Researcher: This site poses a mixed chemical problem. Greasy residues on two helices (Trp, Leu and Phe) lie beside a cluster of acids, so a binder has to bury hydrophobic surface and still satisfy charge. The target is the ribonuclease VapC from Planctomycetota, and the binder is a nanobody. Each chain is numbered sequentially from its first residue.

Target, VapC: MAIVIDASATLSWLFGEDDPGEWIENHLQAGRLIAPSLWQLEVAHAVLKKERQRHLTRQQADSFLGLLDALPIEIVPPPLRTLQQIAVVARPHQLSAYDATYLDLVIRRQAELLTLDQNLRDAARRLGIPLIEKST
Starting nanobody: QVQLQESGGGLVQPGGSLRLSCAASGFTSSIIANRWYRQAPGEEREFVAFIRAVVDYTNYADSVKGRFTISRDNGKNTLYLQMNSLKPEDTAVYFCVAPGVFFGRSWGQGTQVTVSS

Modelled complex:
């Protein structure tokens, strides 16, 4: 069964923030991770933002981008959807269109979801979507 | 499993310095000790410092920024924490942490740091 990973989980692991934990790293090694193409933009944006804020040097940012490119995550191209179809997914859960993109992929692939975003976790619970939790 | 052993704790006056070491053994993969936590009596463990050495990146709790420095010696498979300008609030047992082989964290036994008030 595939696991959809979002930017929040990826970046927490990458920067060692908020106890990202070894539990995320174990799933990175399992080879079942998928993400929408939006993930690439989100993680690149976050790295470049830290560089602009001078929390990273240029060299560190380039190294982080290289590390992200090497992650064993299958990028799933977006399906053909109208703007109205995107809204159908987002509205019932009060999600942004960006978060709804992750939820749509989870539903289409009957996947599990790996995210630290509480709004997305809450939507998944309401829909009975399996969430990747910390190890027991 | 990875076995972790912290050392370098002790009693020190406010403003003093200590250097903690964490030696790791067992599985010697690229997954090794990369962060420090501390626990004061009656409190939960709190994050202190993180290193991702391959990209030369470190991250610190706000309470220790500018005073503590995390580093790693890959040749000795050893993690360090240089603690300068110590305050009584830094009194705690300090633990190094590595990813667990079976989805858990590997914790050391801890080393006591006491900063006399």

Modeller: Everything here is computed: both the complexes and the verdicts on binding are model predictions, with no measurement behind them. In the starting model, binder Arg52 and Tyr57 (CDR2) cover the greasy part, touching target Trp13, Leu14, Phe15, Leu56 and Phe64. Binder Arg105 (CDR3) pairs with the target acids Asp19 and Glu22.

Researcher: The starting design is the template, then. What about Phe50Leu + Val55Leu, both in CDR2?

Modeller: In the template, Phe50 lies against target Phe15 and Gly16, and Val55 against Ser63 and Phe64. Together the mutations are expected to hurt, so the template stays. The model gives no reliable pose for the new contacts. Losing the aromatic ring at 50 may be part of the cost.

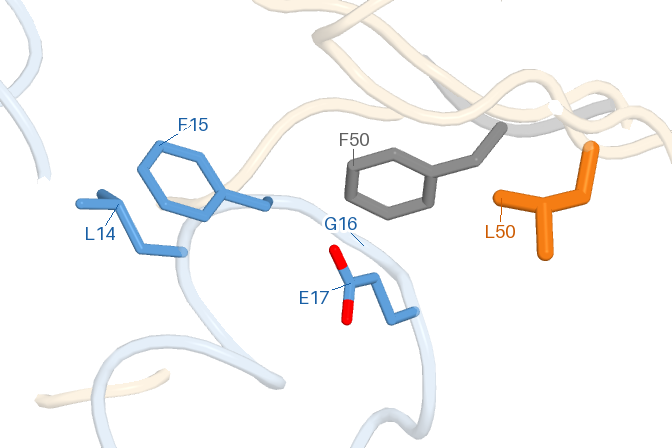
Phe50Leu near target Leu14, Phe15, Gly16 and Glu17, with the old side chain gray, the new one orange and target residues blue. The close-ups each come from a single predicted structure, whose polar contacts are dashed; the discussion ignores those that don't recur across predictions.

Researcher: Next, Arg52His + Val55Ile + Phe103Tyr. Arg52 hydrogen-bonds to the backbone of target Trp13 and Leu14 and lies over both.

Modeller: Val55 still touches Ser63 and Phe64, while Phe103, in CDR3, has no lasting contact. Predicted affinity is about level, so the template is kept. The new pose is too uncertain to show whether gains and losses cancel.

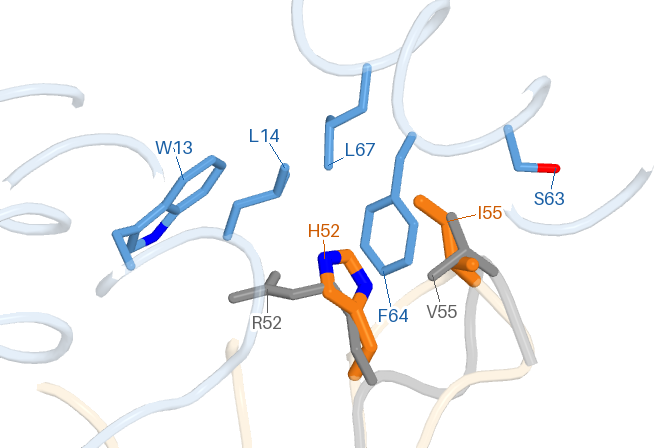
Arg52His and Val55Ile beside target Trp13, Leu14, Ser63, Phe64 and Leu67.

Researcher: Now Ile31Phe + Arg52Tyr + Phe103Gly, which changes all three CDRs.

Modeller: Only Arg52 has steady contacts to lose, those with Trp13 and Leu14. Predicted affinity falls, and the template is unchanged. No dependable pose exists for this candidate, so the contacts can't say which mutation is responsible.

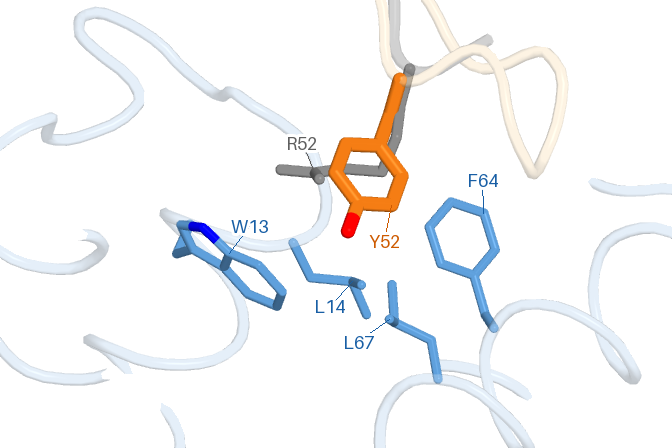
Arg52Tyr beside target Trp13, Leu14, Phe64 and Leu67.

Researcher: And Arg35Glu + Tyr57Val + Pro99His?

Modeller: Arg35 (CDR1) rests on target Pro20, Tyr57 covers Phe15, Leu56 and Phe64, and Pro99 (CDR3) sits against Glu22. This candidate is expected to hurt; the template holds. Its interface isn't modelled with confidence, but a negative charge at 35, close to the target's acids, is a plausible problem.

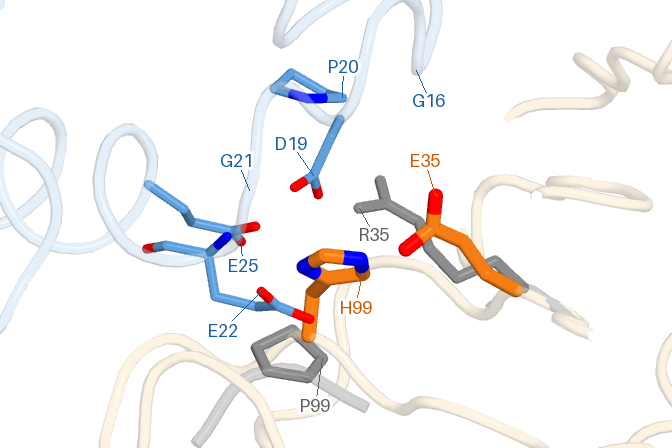
Arg35Glu and Pro99His, laid onto the earlier design's pose, near target Gly16, Asp19, Pro20, Gly21, Glu22 and Glu25.

Researcher: Consider Val55Trp + Val97Gly + Arg105Asp. That puts a much bigger side chain at 55 and reverses the charge at 105.

Modeller: Val55 meets Ser63 and Phe64, Val97 only grazes Glu22, and Arg105 forms salt bridges with Asp19 and Glu22. Predicted affinity falls, so the template remains. The new contacts are unresolved. Asp105 would probably be repelled by the acids that Arg105 pairs with.

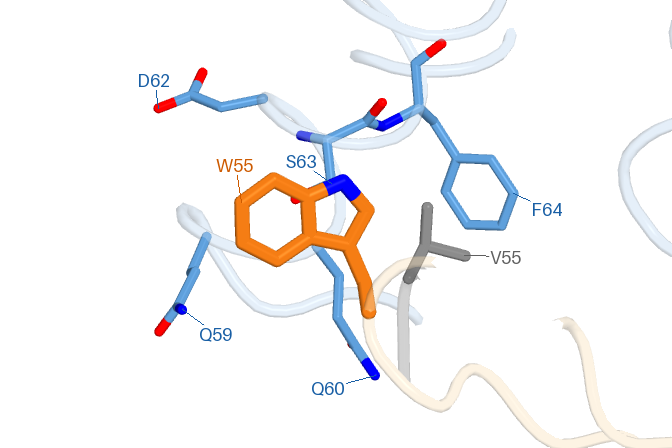
Val55Trp, laid onto the earlier design's pose, near target Gln59, Gln60, Asp62, Ser63 and Phe64.

Researcher: What of Ile31Thr + Arg52Val + Arg105Gln?

Modeller: Ile31 has no steady contact. Arg52 holds Trp13 and Leu14, and Arg105 holds Asp19 and Glu22. The combination is expected to hurt, and the template carries on. With no trustworthy pose, the blame can't be divided, though Val52 can't replace the hydrogen bonds made by the Arg side chain.

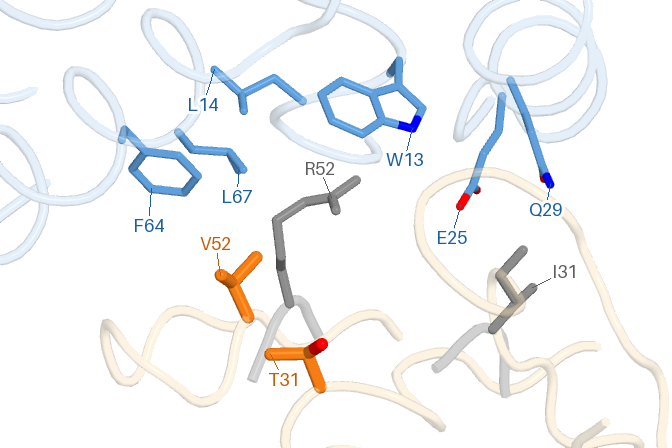
Arg52Val and Ile31Thr near target Trp13, Leu14, Glu25, Gln29, Phe64 and Leu67.

Researcher: Then Arg35Gly + Gly100Ala + Phe103Leu.

Modeller: Arg35 lies on Pro20, Gly100 brushes Glu22 and Asn26, and Phe103 has no stable partner. Predicted affinity falls; the template stands. The model can't place the new contacts, but Gly35 has no side chain to cover Pro20, a likely loss.

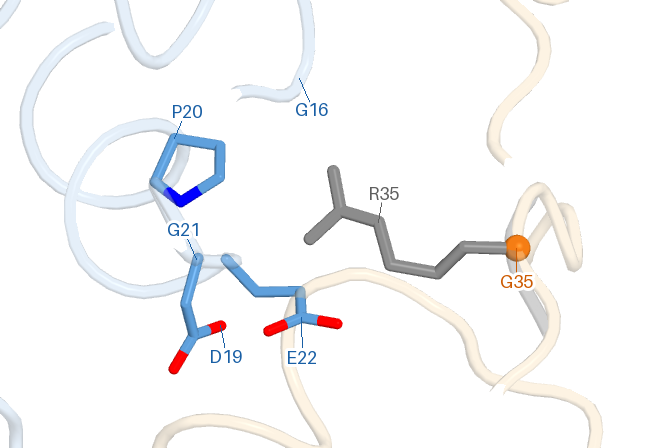
Arg35Gly, laid onto the earlier design's pose, near target Gly16, Asp19, Pro20, Gly21 and Glu22.

Researcher: Val55Ile returns, this time with Gly104Lys in CDR3.

Modeller: Val55 touches Ser63 and Phe64; Gly104 touches nothing steadily. The pair is expected to help, and this candidate becomes the template. Ile55 keeps both contacts and adds Gln60, perhaps because it is slightly larger, while Lys104 just reaches Asn26. Arg52 now also meets Phe64, and Tyr57 hydrogen-bonds to the backbone of Phe15. The two mutations aren't separated.

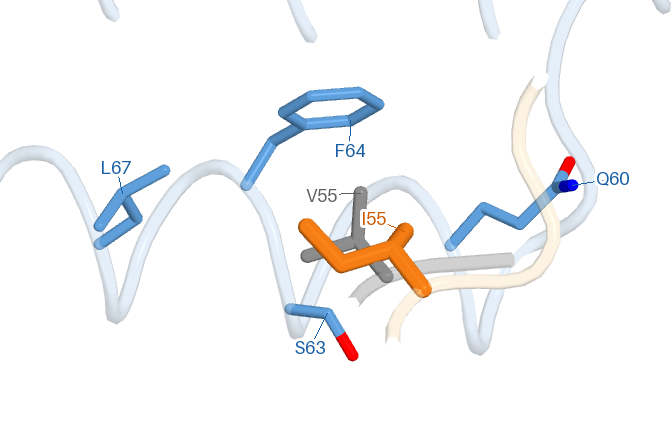
Val55Ile beside target Gln60, Ser63, Phe64 and Leu67.

Researcher: On that template, Arg52Trp + Pro99Thr. What do the old residues do there?

Modeller: Arg52 hydrogen-bonds to the backbone of Trp13 and Leu14 and lies against Trp13, Phe64 and Leu67. Pro99 rests on Glu25. Predicted affinity rises by a large margin, giving a new template. Trp52 covers Trp13, Leu14, Phe64 and Leu67 and keeps a hydrogen bond to the backbone of Leu14. Thr99 hydrogen-bonds to Glu25. A broad aromatic side chain probably suits this greasy patch, but Thr99 may share the credit.

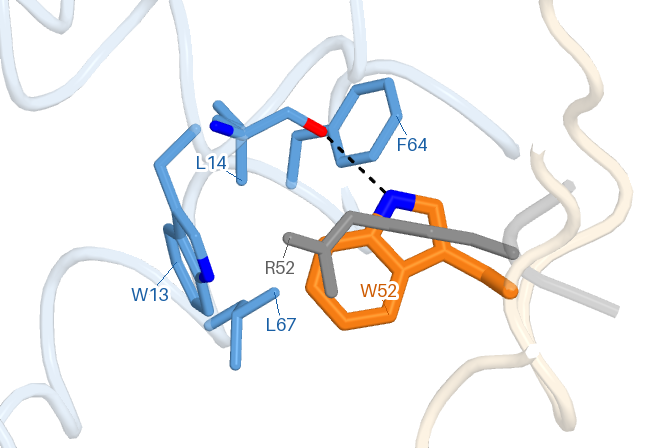
Arg52Trp beside target Trp13, Leu14, Phe64 and Leu67.

Researcher: Next is Arg35Tyr + Asp56Tyr + Phe103Arg.

Modeller: In this template Arg35 forms a salt bridge with Glu25, and Asp56 hydrogen-bonds to Gln60 through its own backbone. Phe103 now covers Trp13, Glu25, Leu28, Leu71 and Pro72. The candidate is expected to hurt badly, so the template stays. Tyr35 only skims Glu25, Tyr56 keeps its backbone bond, and Arg103 retains just a backbone hydrogen bond to Gln29. Swapping a ring for a charge at this mostly greasy spot is a likely cost.

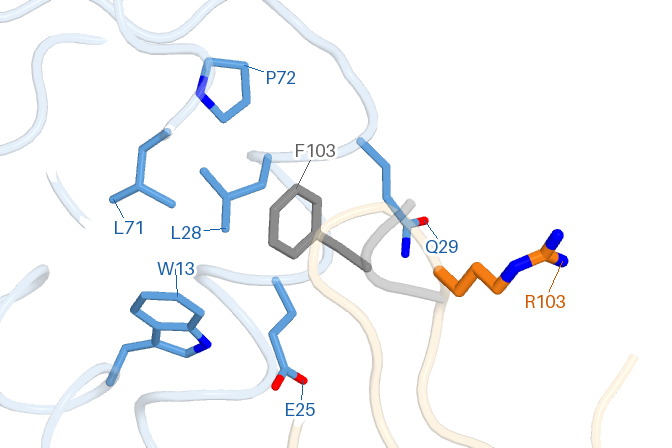
Phe103Arg near target Trp13, Glu25, Leu28, Gln29, Leu71 and Pro72.

Researcher: And Phe50Tyr + Tyr57Ala?

Modeller: Phe50 lies on Gly16. Tyr57 covers Phe15, Leu56 and Phe64 and hydrogen-bonds to the backbone of Phe15. Predicted affinity falls steeply, and the template is retained. Ala57 reaches only Phe64, and Tyr50 has just a faint contact with Trp13. Ala is probably too small to fill the space left by Tyr57.

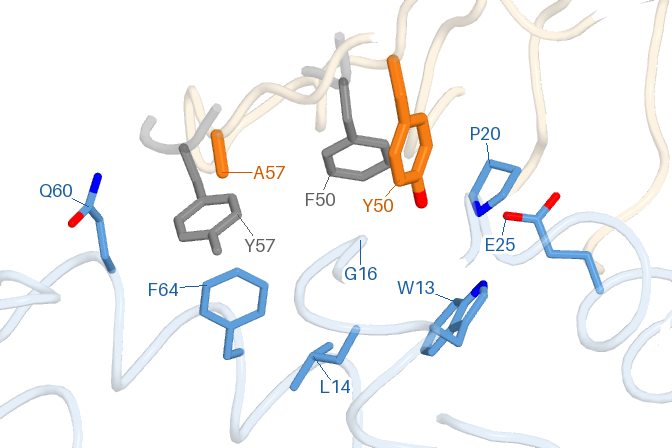
Tyr57Ala and Phe50Tyr near target Trp13, Leu14, Gly16, Pro20, Glu25, Gln60 and Phe64.

Researcher: Try Arg35Gln + Tyr57Leu + Phe103Leu on the same template.

Modeller: That touches the Arg35 salt bridge to Glu25, the Tyr57 contacts and the broad Phe103 contact. It is expected to hurt a great deal; the template doesn't change. The new interface can't be read with confidence. Neutral Gln35 can't form a salt bridge, which may account for some of the drop.

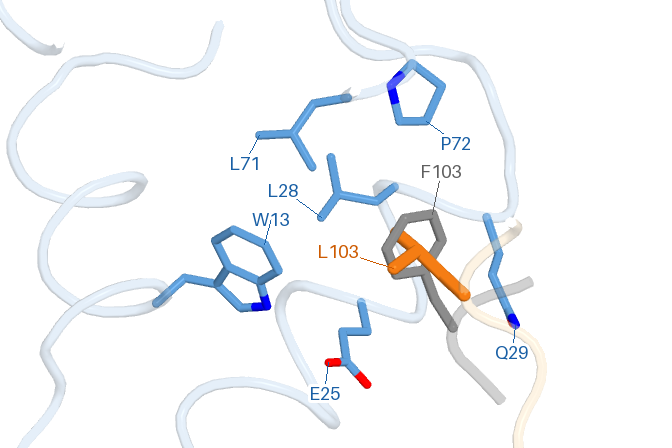
Phe103Leu near target Trp13, Glu25, Leu28, Gln29, Leu71 and Pro72.

Researcher: Now Asn34Glu + Asp56Gly + Phe103Tyr.

Modeller: Asn34 (CDR1) has no steady contact, Asp56 bonds to Gln60 through its backbone, and Phe103 covers its five target residues. Predicted affinity rises, making this the new template. Tyr103 keeps all five contacts, plausibly because it is still aromatic. Glu34 touches nothing steadily, and Gly56 is only marginally in contact with Gln60. Ile55 gains a backbone hydrogen bond to Gln60, but Tyr57 loses its bond to Phe15. The contacts don't single out one mutation.

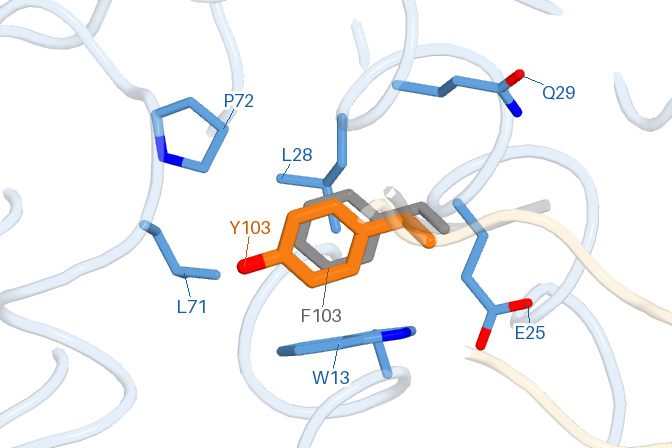
Phe103Tyr near target Trp13, Glu25, Leu28, Gln29, Leu71 and Pro72.

Researcher: On the new template, Ala33Leu + Phe102Asn + Arg105Gln.

Modeller: Ala33 has no steady contact, Phe102 barely meets Gln29, and Arg105 rests on Glu22 and pairs with Glu25. The set is expected to help, and it becomes the template. Gln105 hydrogen-bonds to Glu25 and to the backbone of Glu22, so a polar side chain may serve here without a charge. Leu33 and Asn102 make only slight contacts, and their shares are unknown.

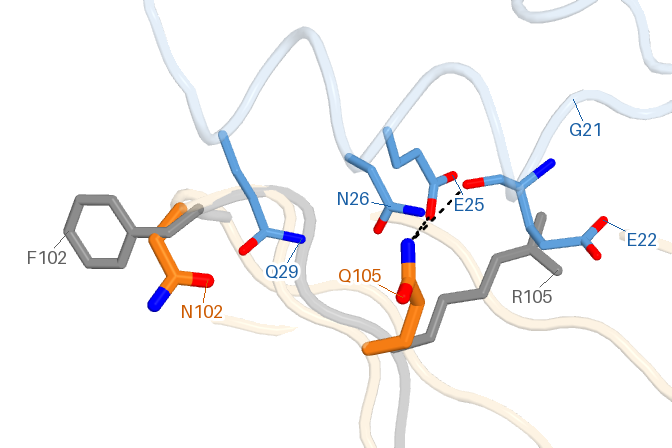
Arg105Gln and Phe102Asn near target Gly21, Glu22, Glu25, Asn26 and Gln29.

Researcher: What about Tyr57Gln + Gln105Ile?

Modeller: Tyr57 covers Phe15, Leu56 and Phe64; Gln105 has the two hydrogen bonds just described. Predicted affinity falls sharply, so the template survives. Gln57 keeps only Phe64. Ile105 still touches Glu22 and Glu25, but its greasy side chain can't hydrogen-bond to them, a likely penalty.

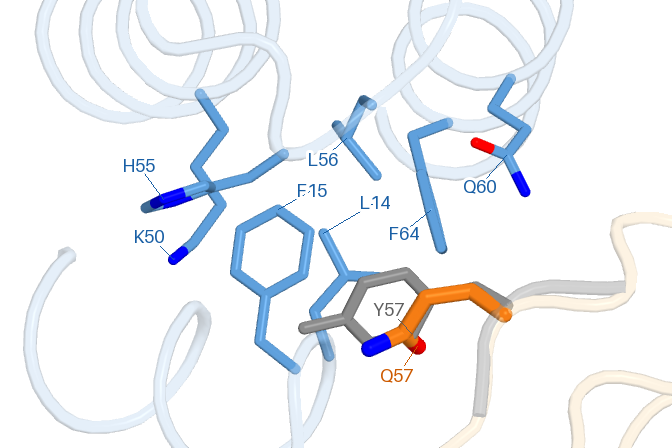
Tyr57Gln near target Leu14, Phe15, Lys50, His55, Leu56, Gln60 and Phe64.

Researcher: And Arg35Tyr + Tyr103Asn?

Modeller: Arg35 pairs with Glu25, touches Glu22 and hydrogen-bonds to the backbone of Pro20. Tyr103 covers Trp13, Leu28, Leu71 and Pro72, with a backbone hydrogen bond to Gln29. The candidate is expected to hurt severely, and the template is kept. Its pose is unreliable, but small, polar Asn103 probably can't cover that greasy surface.

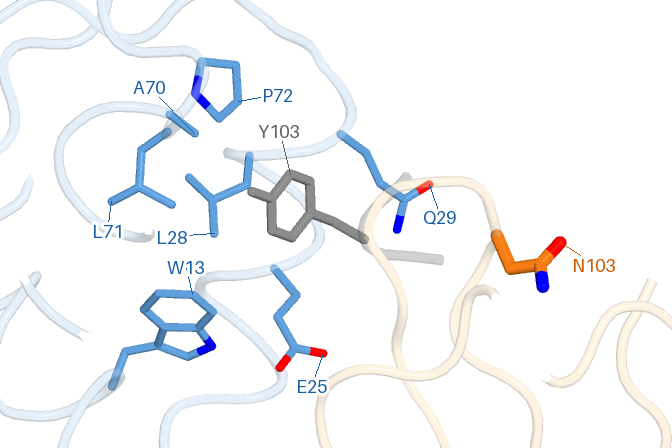
Tyr103Asn, laid onto the earlier design's pose, near target Trp13, Glu25, Leu28, Gln29, Ala70, Leu71 and Pro72.

Researcher: Which design is best overall?

Modeller: The one that adds Ala33Leu + Phe102Asn + Arg105Gln. Its predicted affinity is far above the starting design's.

Best design: QVQLQESGGGLVQPGGSLRLSCAASGFTSSIILERWYRQAPGEEREFVAFIWAVIGYTNYADSVKGRFTISRDNGKNTLYLQMNSLKPEDTAVYFCVATGVNYKQSWGQGTQVTVSS

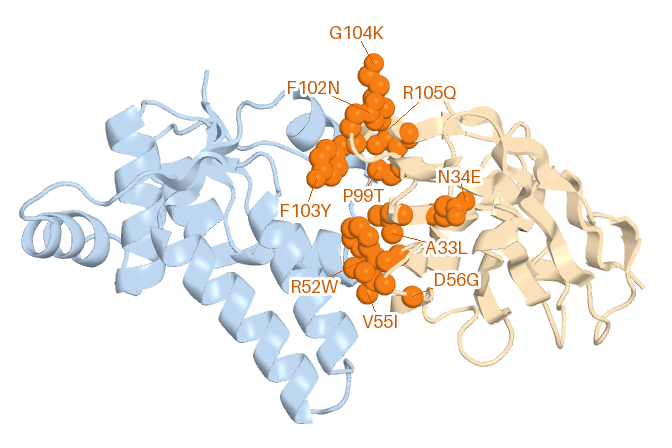
The whole complex, with the target pale blue, the binder pale orange and side chains that differ from the start shown as orange spheres.

Researcher: So what does this target want from a binder?

Modeller: The predictions favor broad aromatic cover over the greasy helices: Trp at 52 against Trp13, Leu14, Phe64 and Leu67, Tyr at 57 against Phe15, Leu56 and Phe64, and Tyr at 103 against Trp13, Leu28, Leu71 and Pro72. Phe50 and a mid-sized Ile55 complete that surface.

Toward the acids, they favor Arg35, Thr99 and a side chain at 105 that can bond with Glu22 and Glu25. Gln105 appears in both a losing and a winning combination, so its value seems to depend on its companions.

What to avoid is a small or non-aromatic residue at 57 or 103, the loss of Arg35, and an acidic or greasy residue at 105. Every candidate combines mutations, so these are patterns across combinations, not proven effects of single residues.